# Reading a minibinder interface through its substitutions

The target is a protein with a cytosolic fatty-acid binding domain.

Target sequence: MATIQQLEGRWRLVDSKGFDDYMKELGVGLTMRKMGAMAKPDCIITLEGQKLNIKTESTLKTTQFSCTLGEKFEETTADGRKTQTVCSFVDGALVQHQEWDGKESTITRKLKDGKLVVECVMNNVTCTRVYEKVE

Starting minibinder: QNIFKELGAYLSPIEEGEYKLGYEDENGEEYEIGMNLEGDEPEFYDYSEEIIEIIMKNFEKEFNVKFKSFEQFKEIALKIAKAIVEEYKRENQ

Backbone model:
């Protein structure tokens, strides 16, 4: 079972399945979905004590958030939602739970075979994105 | 006639497979370029670099993105325009 410290670093997207369907479920417009599908971002995860920062960098856009594990905060997502978000580390996975307008979505990040596997779920829609470590 | 405002601008048909991508600024000034969206090799036509830069800058502002070159903008805009047209046709069949 991985530790949260093992998730730290810069990770580069190498595989994506279901992302367009997930964005569509979120209510993301066609233009934003197509730009999202064409992006090949890096995900930078840093942790200092209980303070988590996740930064997503691509040639088109950079977004990030900072929070304390277990504490609810307001997140402005890349697609413009304002969510009430809690991040926690459970059973070797970093779990990001978002709530807004009576809706919810969960993003789970864990290690598998040295790769960062990110699973995004809303309703019956699941997206899986796989990242490899960059240095 | 403005079918789509998806690109921070409007997208209007001209004839089979050809569309114009246009932008109207706050003063009512219109900036347009032509697009051939047929096949696997879409392209811009009938434009100046000044007009495409204006449209690109508006797109960057509308979607909070930054293009590294006009070529990157052209590639992305043409692919998105084709996808929008295909989705519009599918939904209106």
């Amino acid at each position: 079972m991985a530790t949260i410290q093992q998730l730290e670093g810069r990770w580069r997207l190498v595989d994506s399945k279901g992302f367009d369907d997930y964005m569509k479920e979120l209510g993301v417009g066609l233009t934003m979905r197509k730009m999202g599908a064409m992006a090949k971002p890096d995900c930078i995860i840093t942790l200092e004590g209980q303070k988590l920062n996740i930064k997503t960098e691509s040639t088109l856009k950079t977004t990030q958030f900072s929070c304390t594990l277990g504490e609810k905060f307001e997140e402005t997502t890349a697609d413009g939602r304002k969510t009430q978000t809690v991040c926690s580390f459970v059973d070797g996975a970093l779990v990001q739970h978002q709530e807004w307008d009576g809706k919810e979505s969960t993003i789970t990040r864990k290690l598998k075979d040295g790769k960062l596997v990110v699973e995004c779920v809303m309703n019956n829609v699941t997206c899986t994105r796989v990242y490899e470590k960059v240095e | 006639q403005n079918i789509f405002k998806e690109l921070g601008a409007y997208l209007s048909p001209i004839e089979e497979g050809e569309y114009k991508l246009g932008y109207e600024d706050e003063n009512g000034e219109e900036y347009e370029i032509g697009m051939n969206l047929e096949g696997d090799e879409p392209e811009f036509y009938d434009y100046s670099e000044e007009i495409i830069e204006i449209i690109m800058k508006n797109f960057e502002k509308e979607f909070n993105v930054k293009f590294k070159s006009f070529e990157q903008f052209k590639e992305i805009a043409l692919k998105i325009a084709k996808a929008i047209v295909e989705e519009y046709k599918r939904e209106n069949q």

The site centres on a helical stretch of the target, where Leu30, Met32, Met35 and Met38 offer hydrophobic surface beside polar Thr31 and positively charged Arg33 and Lys34. Nearby, target Leu60 sits in a loop and Lys61 on a strand.

All structures and binding effects here are computed, not measured. Each variant is compared with the reference, the best design so far, and every substitution is in the binder.

## L7Y, I76N and I80H

Q: Do L7Y, I76N and I80H together improve binding?

A: No, predicted binding is far worse. In binder helix 2, Ile76 rests against target Met38 and Leu60, and Ile80 against target Thr31, which binder loop residue Leu7 only grazes. The variant cannot be placed reliably. Making both isoleucines polar may spoil the packing, but the three effects cannot be separated.

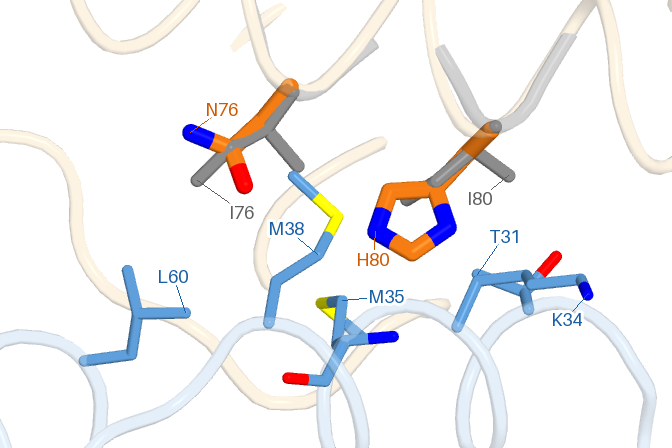
I80H and I76N are overlaid on the earlier design's pose, with old side chains gray, new ones orange, and target Thr31, Lys34, Met35, Met38 and Leu60 blue. Here and below, any dashes link polar atoms that lie close in one sampled model; only those that persist from model to model count as bonds in the text.

## F59L

Q: Would F59L be a gain or a loss for binding?

A: A large predicted loss. Phe59, in binder helix 1, lies against target Thr31 and Met35, and with leucine no dependable binding arrangement emerges. Hydrophobicity alone seems insufficient without the ring's size and shape.

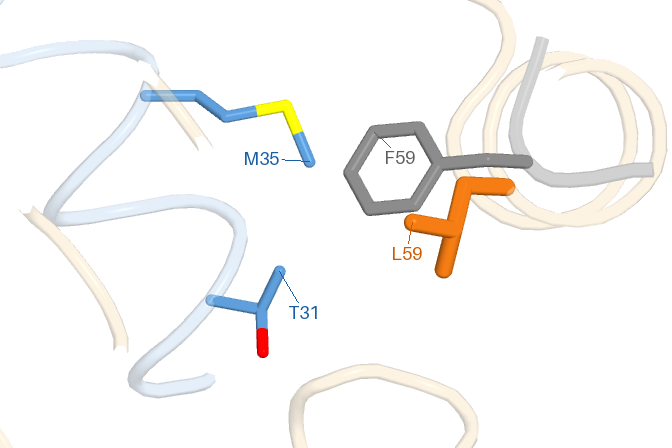
F59L is shown with target Thr31 and Met35.

## E87L

Q: With E87L, is binding increased, decreased or unchanged?

A: Decreased, in the prediction. Glu87, in binder helix 2, touches target Leu30 and forms a salt bridge with target Arg33. The variant's placement is uncertain, plausibly because leucine cannot pair with that positive charge.

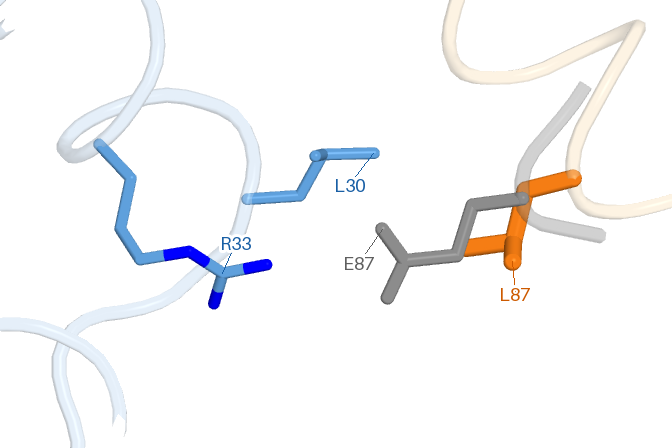
E87L is shown with target Leu30 and Arg33.

## N64D

Q: Would N64D disrupt binding?

A: No, it enhances predicted binding and joins the reference. Binder loop residue Asn64 hardly reaches target Lys61, whereas aspartate settles against it and forms a salt bridge, the likely source of the gain.

Elsewhere, binder Glu87 gains a salt bridge to target Lys34, and binder Phe4 replaces it against target Leu30. Binder Glu6 loses a backbone hydrogen bond to target Thr31, and binder Phe63 leaves target Met32.

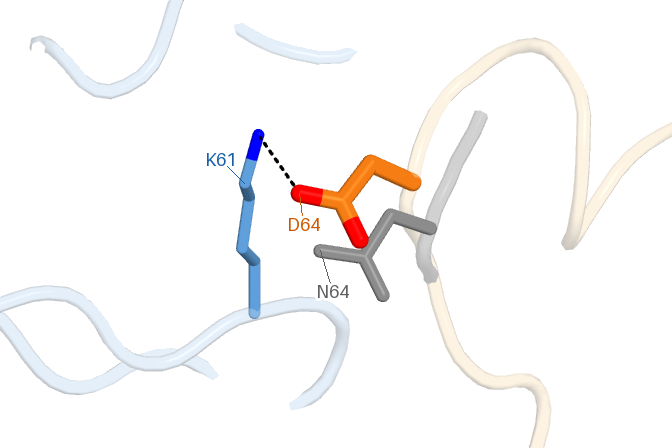
N64D is shown with target Lys61.

## K5L

Q: Does K5L improve binding?

A: No, it is predicted to be roughly neutral and is not kept. Lys5, on binder strand 1, has no stable target contact, and leucine only brushes target Thr31. Binder Phe63 regains target Met32 without evident benefit.

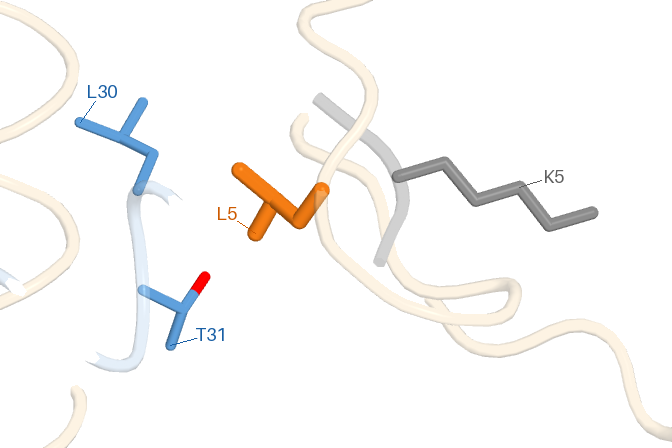
K5L is shown with target Leu30 and Thr31.

## E6F

Q: Would E6F be a gain or a loss?

A: A predicted loss. Glu6, on binder strand 1, sits against target Gly29 and hydrogen-bonds to the backbone and side chain of target Thr31. Phenylalanine merely skims that threonine, and its inability to make those bonds probably explains the cost.

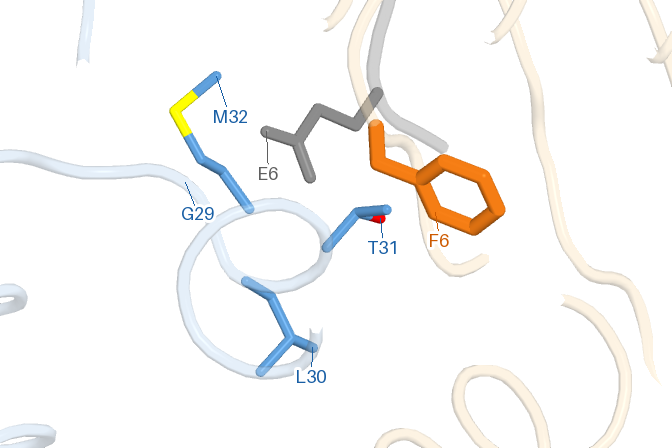
E6F is shown with target Gly29, Leu30, Thr31 and Met32.

## F59I, I80M and I84M

Q: Do F59I, I80M and I84M leave binding increased, decreased or unchanged?

A: Sharply decreased, as modelled, with no trustworthy placement. In the reference, binder Phe59 meets target Thr31 and Met35. On binder helix 2, Ile80 now meets target Lys34, Met35 and Met38, and Ile84 meets target Leu30. All the replacements are hydrophobic, suggesting that shape matters, though none can be blamed individually.

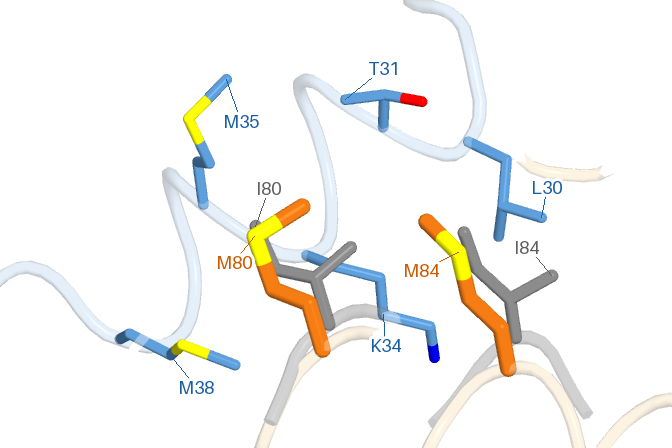
I80M and I84M are shown with target Leu30, Thr31, Lys34, Met35 and Met38.

## K66T

Q: Would K66T disrupt binding?

A: No, predicted binding looks undisturbed, and the reference stays. This binder loop position makes a backbone-to-backbone hydrogen bond with target Leu60 with either residue, which may be why the side chain matters little.

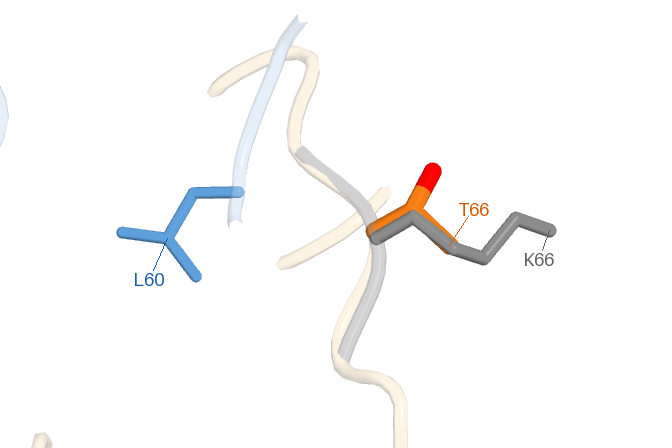
K66T is shown with target Leu60.

## D64F, I76R and I84L

Q: Do D64F, I76R and I84L improve binding?

A: No, computed binding is much worse, and the variant finds no reliable position. It removes the charge paired with target Lys61, puts a positive charge where isoleucine meets target Met38 and Leu60, and reshapes the side chain facing target Leu30. Any of these could contribute.

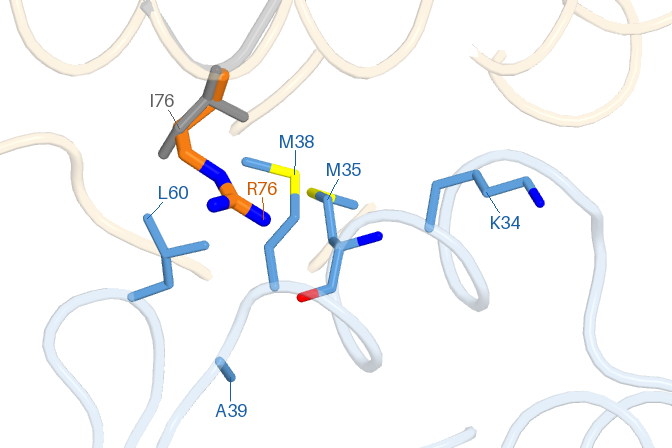
I76R is overlaid on the earlier design's pose, with target Lys34, Met35, Met38, Ala39 and Leu60.

## E6W

Q: Would E6W be a gain or a loss?

A: A large predicted loss, leaving the binder's placement unresolved. Bulky tryptophan cannot accept hydrogen bonds as glutamate does, so it probably suits the space beside target Gly29 and Thr31 poorly.

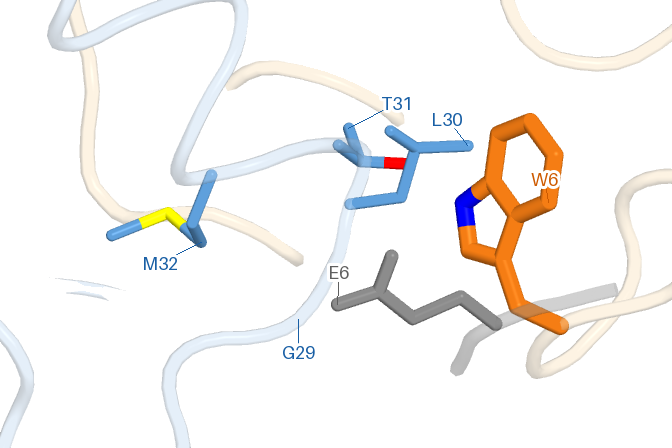
E6W is shown with target Gly29, Leu30, Thr31 and Met32.

## A83Q

Q: With A83Q, is binding increased, decreased or unchanged?

A: Essentially unchanged in the prediction, so alanine stays. Both residues lean on target Lys34 from binder helix 2, suggesting room for a longer side chain but no reward for it.

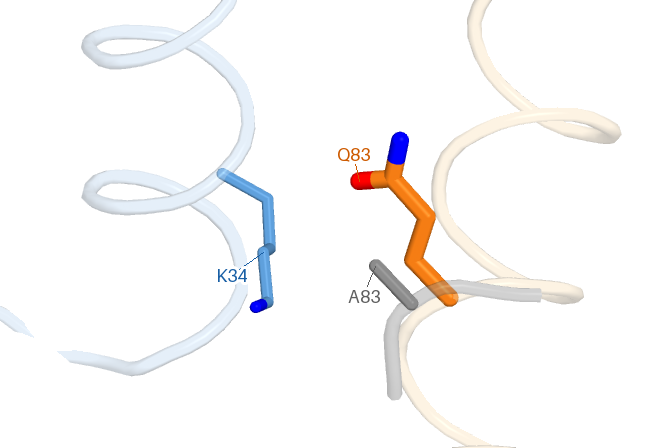
A83Q is shown with target Lys34.

## I80H

Q: Would I80H alone disrupt binding?

A: Yes, predicted binding is severely disrupted. Binder Ile80 nestles against target Lys34, Met35 and Met38, while histidine yields no convincing complex. A polar ring appears to be a poor match for this methionine-rich surface.

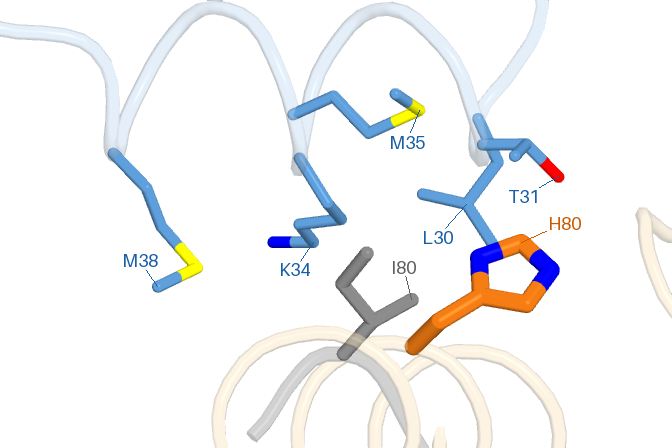
I80H is shown with target Leu30, Thr31, Lys34, Met35 and Met38.

## N2K, K5L and I52L

Q: Do N2K, K5L and I52L together improve binding?

A: Yes, predicted binding improves greatly, and all three enter the reference. Binder Leu5 now lies against target Leu30, while binder positions 2, in a loop, and 52, in helix 1, make no lasting target contact before or after.

Binder Glu6 adds packing against target Thr31 and a hydrogen bond to the target's Met32 backbone, although binder Asp64 loses its salt bridge. K5L alone is neutral, so the gain seems to need one or both companions, in a way the contacts do not explain.

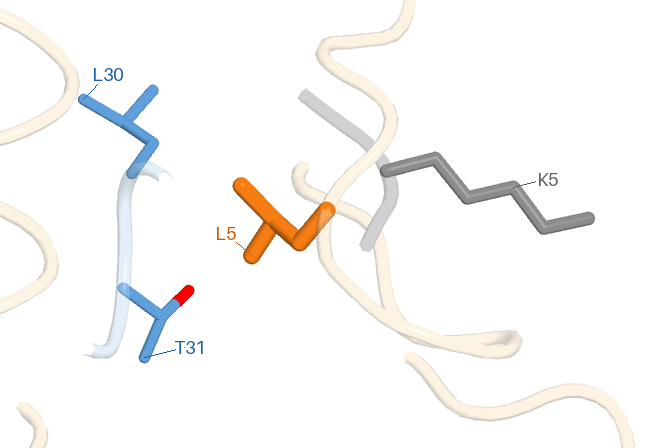
K5L is shown with target Leu30 and Thr31.

## L7G

Q: Would L7G be a gain or a loss?

A: A predicted gain, and it is carried forward. Neither residue at this binder loop position steadily touches the target. Binder Ile80 picks up contact with target Met38, while binder Asp64 loses its packing against target Lys61 and binder Lys66 its bond to target Leu60. Glycine's flexibility may help the adjoining strand settle, but the contacts give no clear reason.

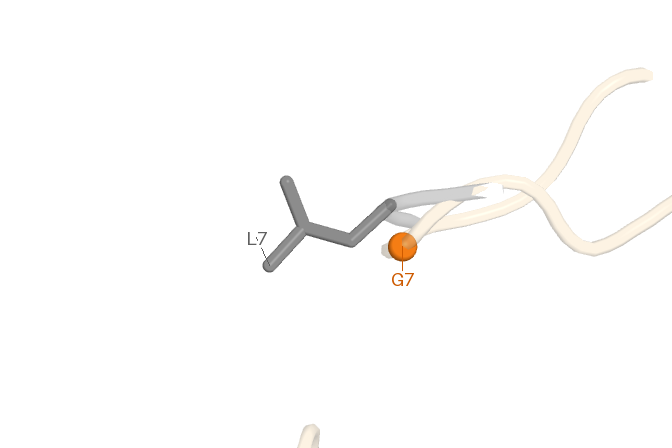
L7G is shown with no target residue close enough to draw.

## D64Q

Q: With D64Q, is binding increased, decreased or unchanged?

A: About unchanged, as computed, so aspartate stays. Binder Asp64 now only grazes target Lys61, as does glutamine. With the salt bridge already absent, the charge apparently contributes little.

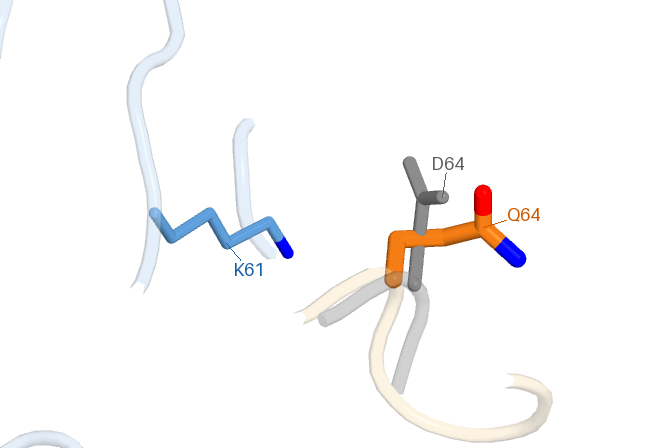
D64Q is shown with target Lys61.

## L5Y

Q: Would L5Y disrupt binding?

A: Yes, modelled binding falls steeply. Tyrosine loses leucine's contact with target Leu30, and neighbouring binder Glu6 loses its packing against target Thr31 and its bonds to the backbone of target Leu30 and Met32. The larger ring may unsettle the strand, and the returning salt bridge from binder Asp64 to target Lys61 does not compensate.

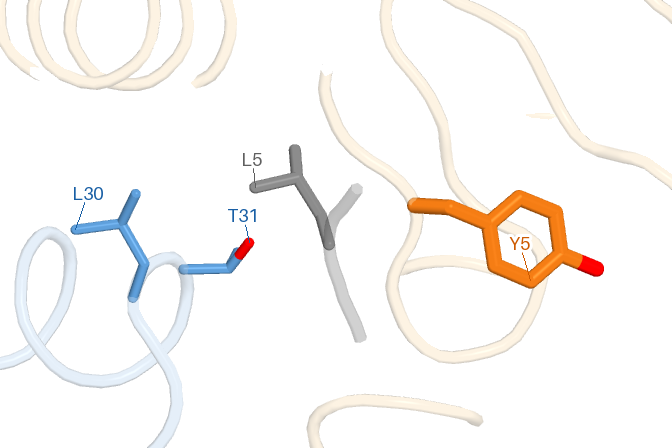
L5Y is shown with target Leu30 and Thr31.

## E6W beside Leu5 and Gly7

Q: Does E6W improve binding in this reference?

A: No, it again makes predicted binding far worse. Binder Glu6 here hydrogen-bonds to the backbone of target Leu30, Thr31 and Met32, and to the threonine's side chain. Carboxylates generally suit the exposed backbone NH groups at the start of a helix, which likely explains the preference. Tryptophan retains only packing against target Thr31, and binder Leu5 loses target Leu30.

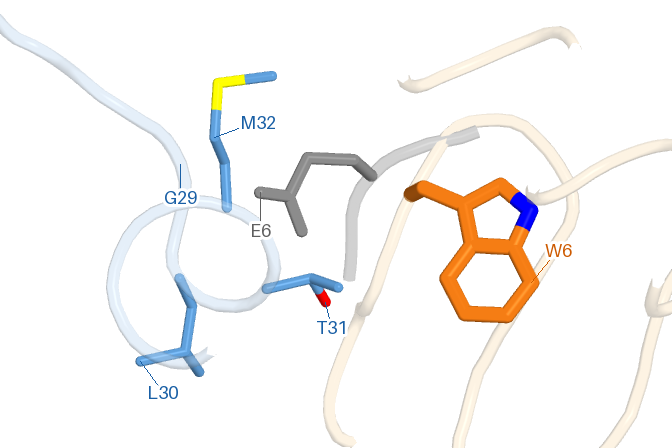
E6W is shown with target Gly29, Leu30, Thr31 and Met32.

## What this target wants from a binder

The best design carries N2K, K5L, L7G, I52L and N64D: QKIFLEGGAYLSPIEEGEYKLGYEDENGEEYEIGMNLEGDEPEFYDYSEEILEIIMKNFEKEFDVKFKSFEQFKEIALKIAKAIVEEYKRENQ

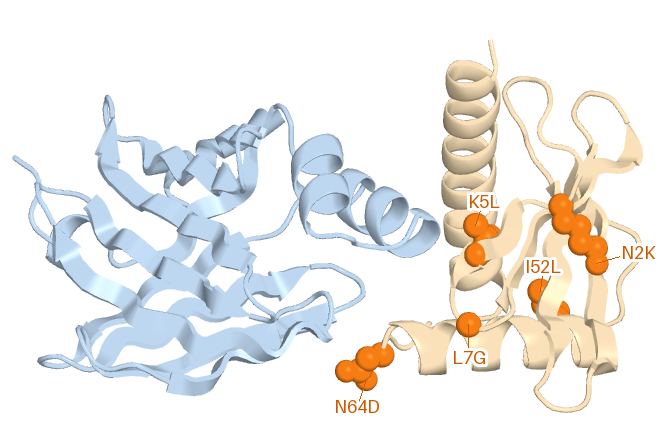
The whole final complex is shown with the target pale blue, the binder pale orange, and side chains that differ from the start as orange spheres.

This design is predicted to bind far better than the start, and its interface is modelled with confidence.

The predictions favor glutamate at binder position 6, hydrogen-bonded to the start of the target helix. In the final context they also favor leucine at 5, against target Leu30, and glycine at 7.

They favor a closely fitted hydrophobic face as well. Binder Phe59 and Phe63 cover target Thr31 and Met35, binder Ile80 reaches those residues and target Met38, and binder Ile84 meets target Leu30. Binder Val65, Phe67 and Ile76 gather around target Leu60.

Among the charged contacts, the predictions favor keeping binder Glu87 beside target Arg33 and Lys34, while the value of a negative charge at binder position 64 depends on context. Binder positions 66 and 83 tolerate the substitutions tried.

The binder changes they argue against are aromatic rings at 6, tyrosine at 5, leucine in place of Phe59 or Glu87, and histidine at 80.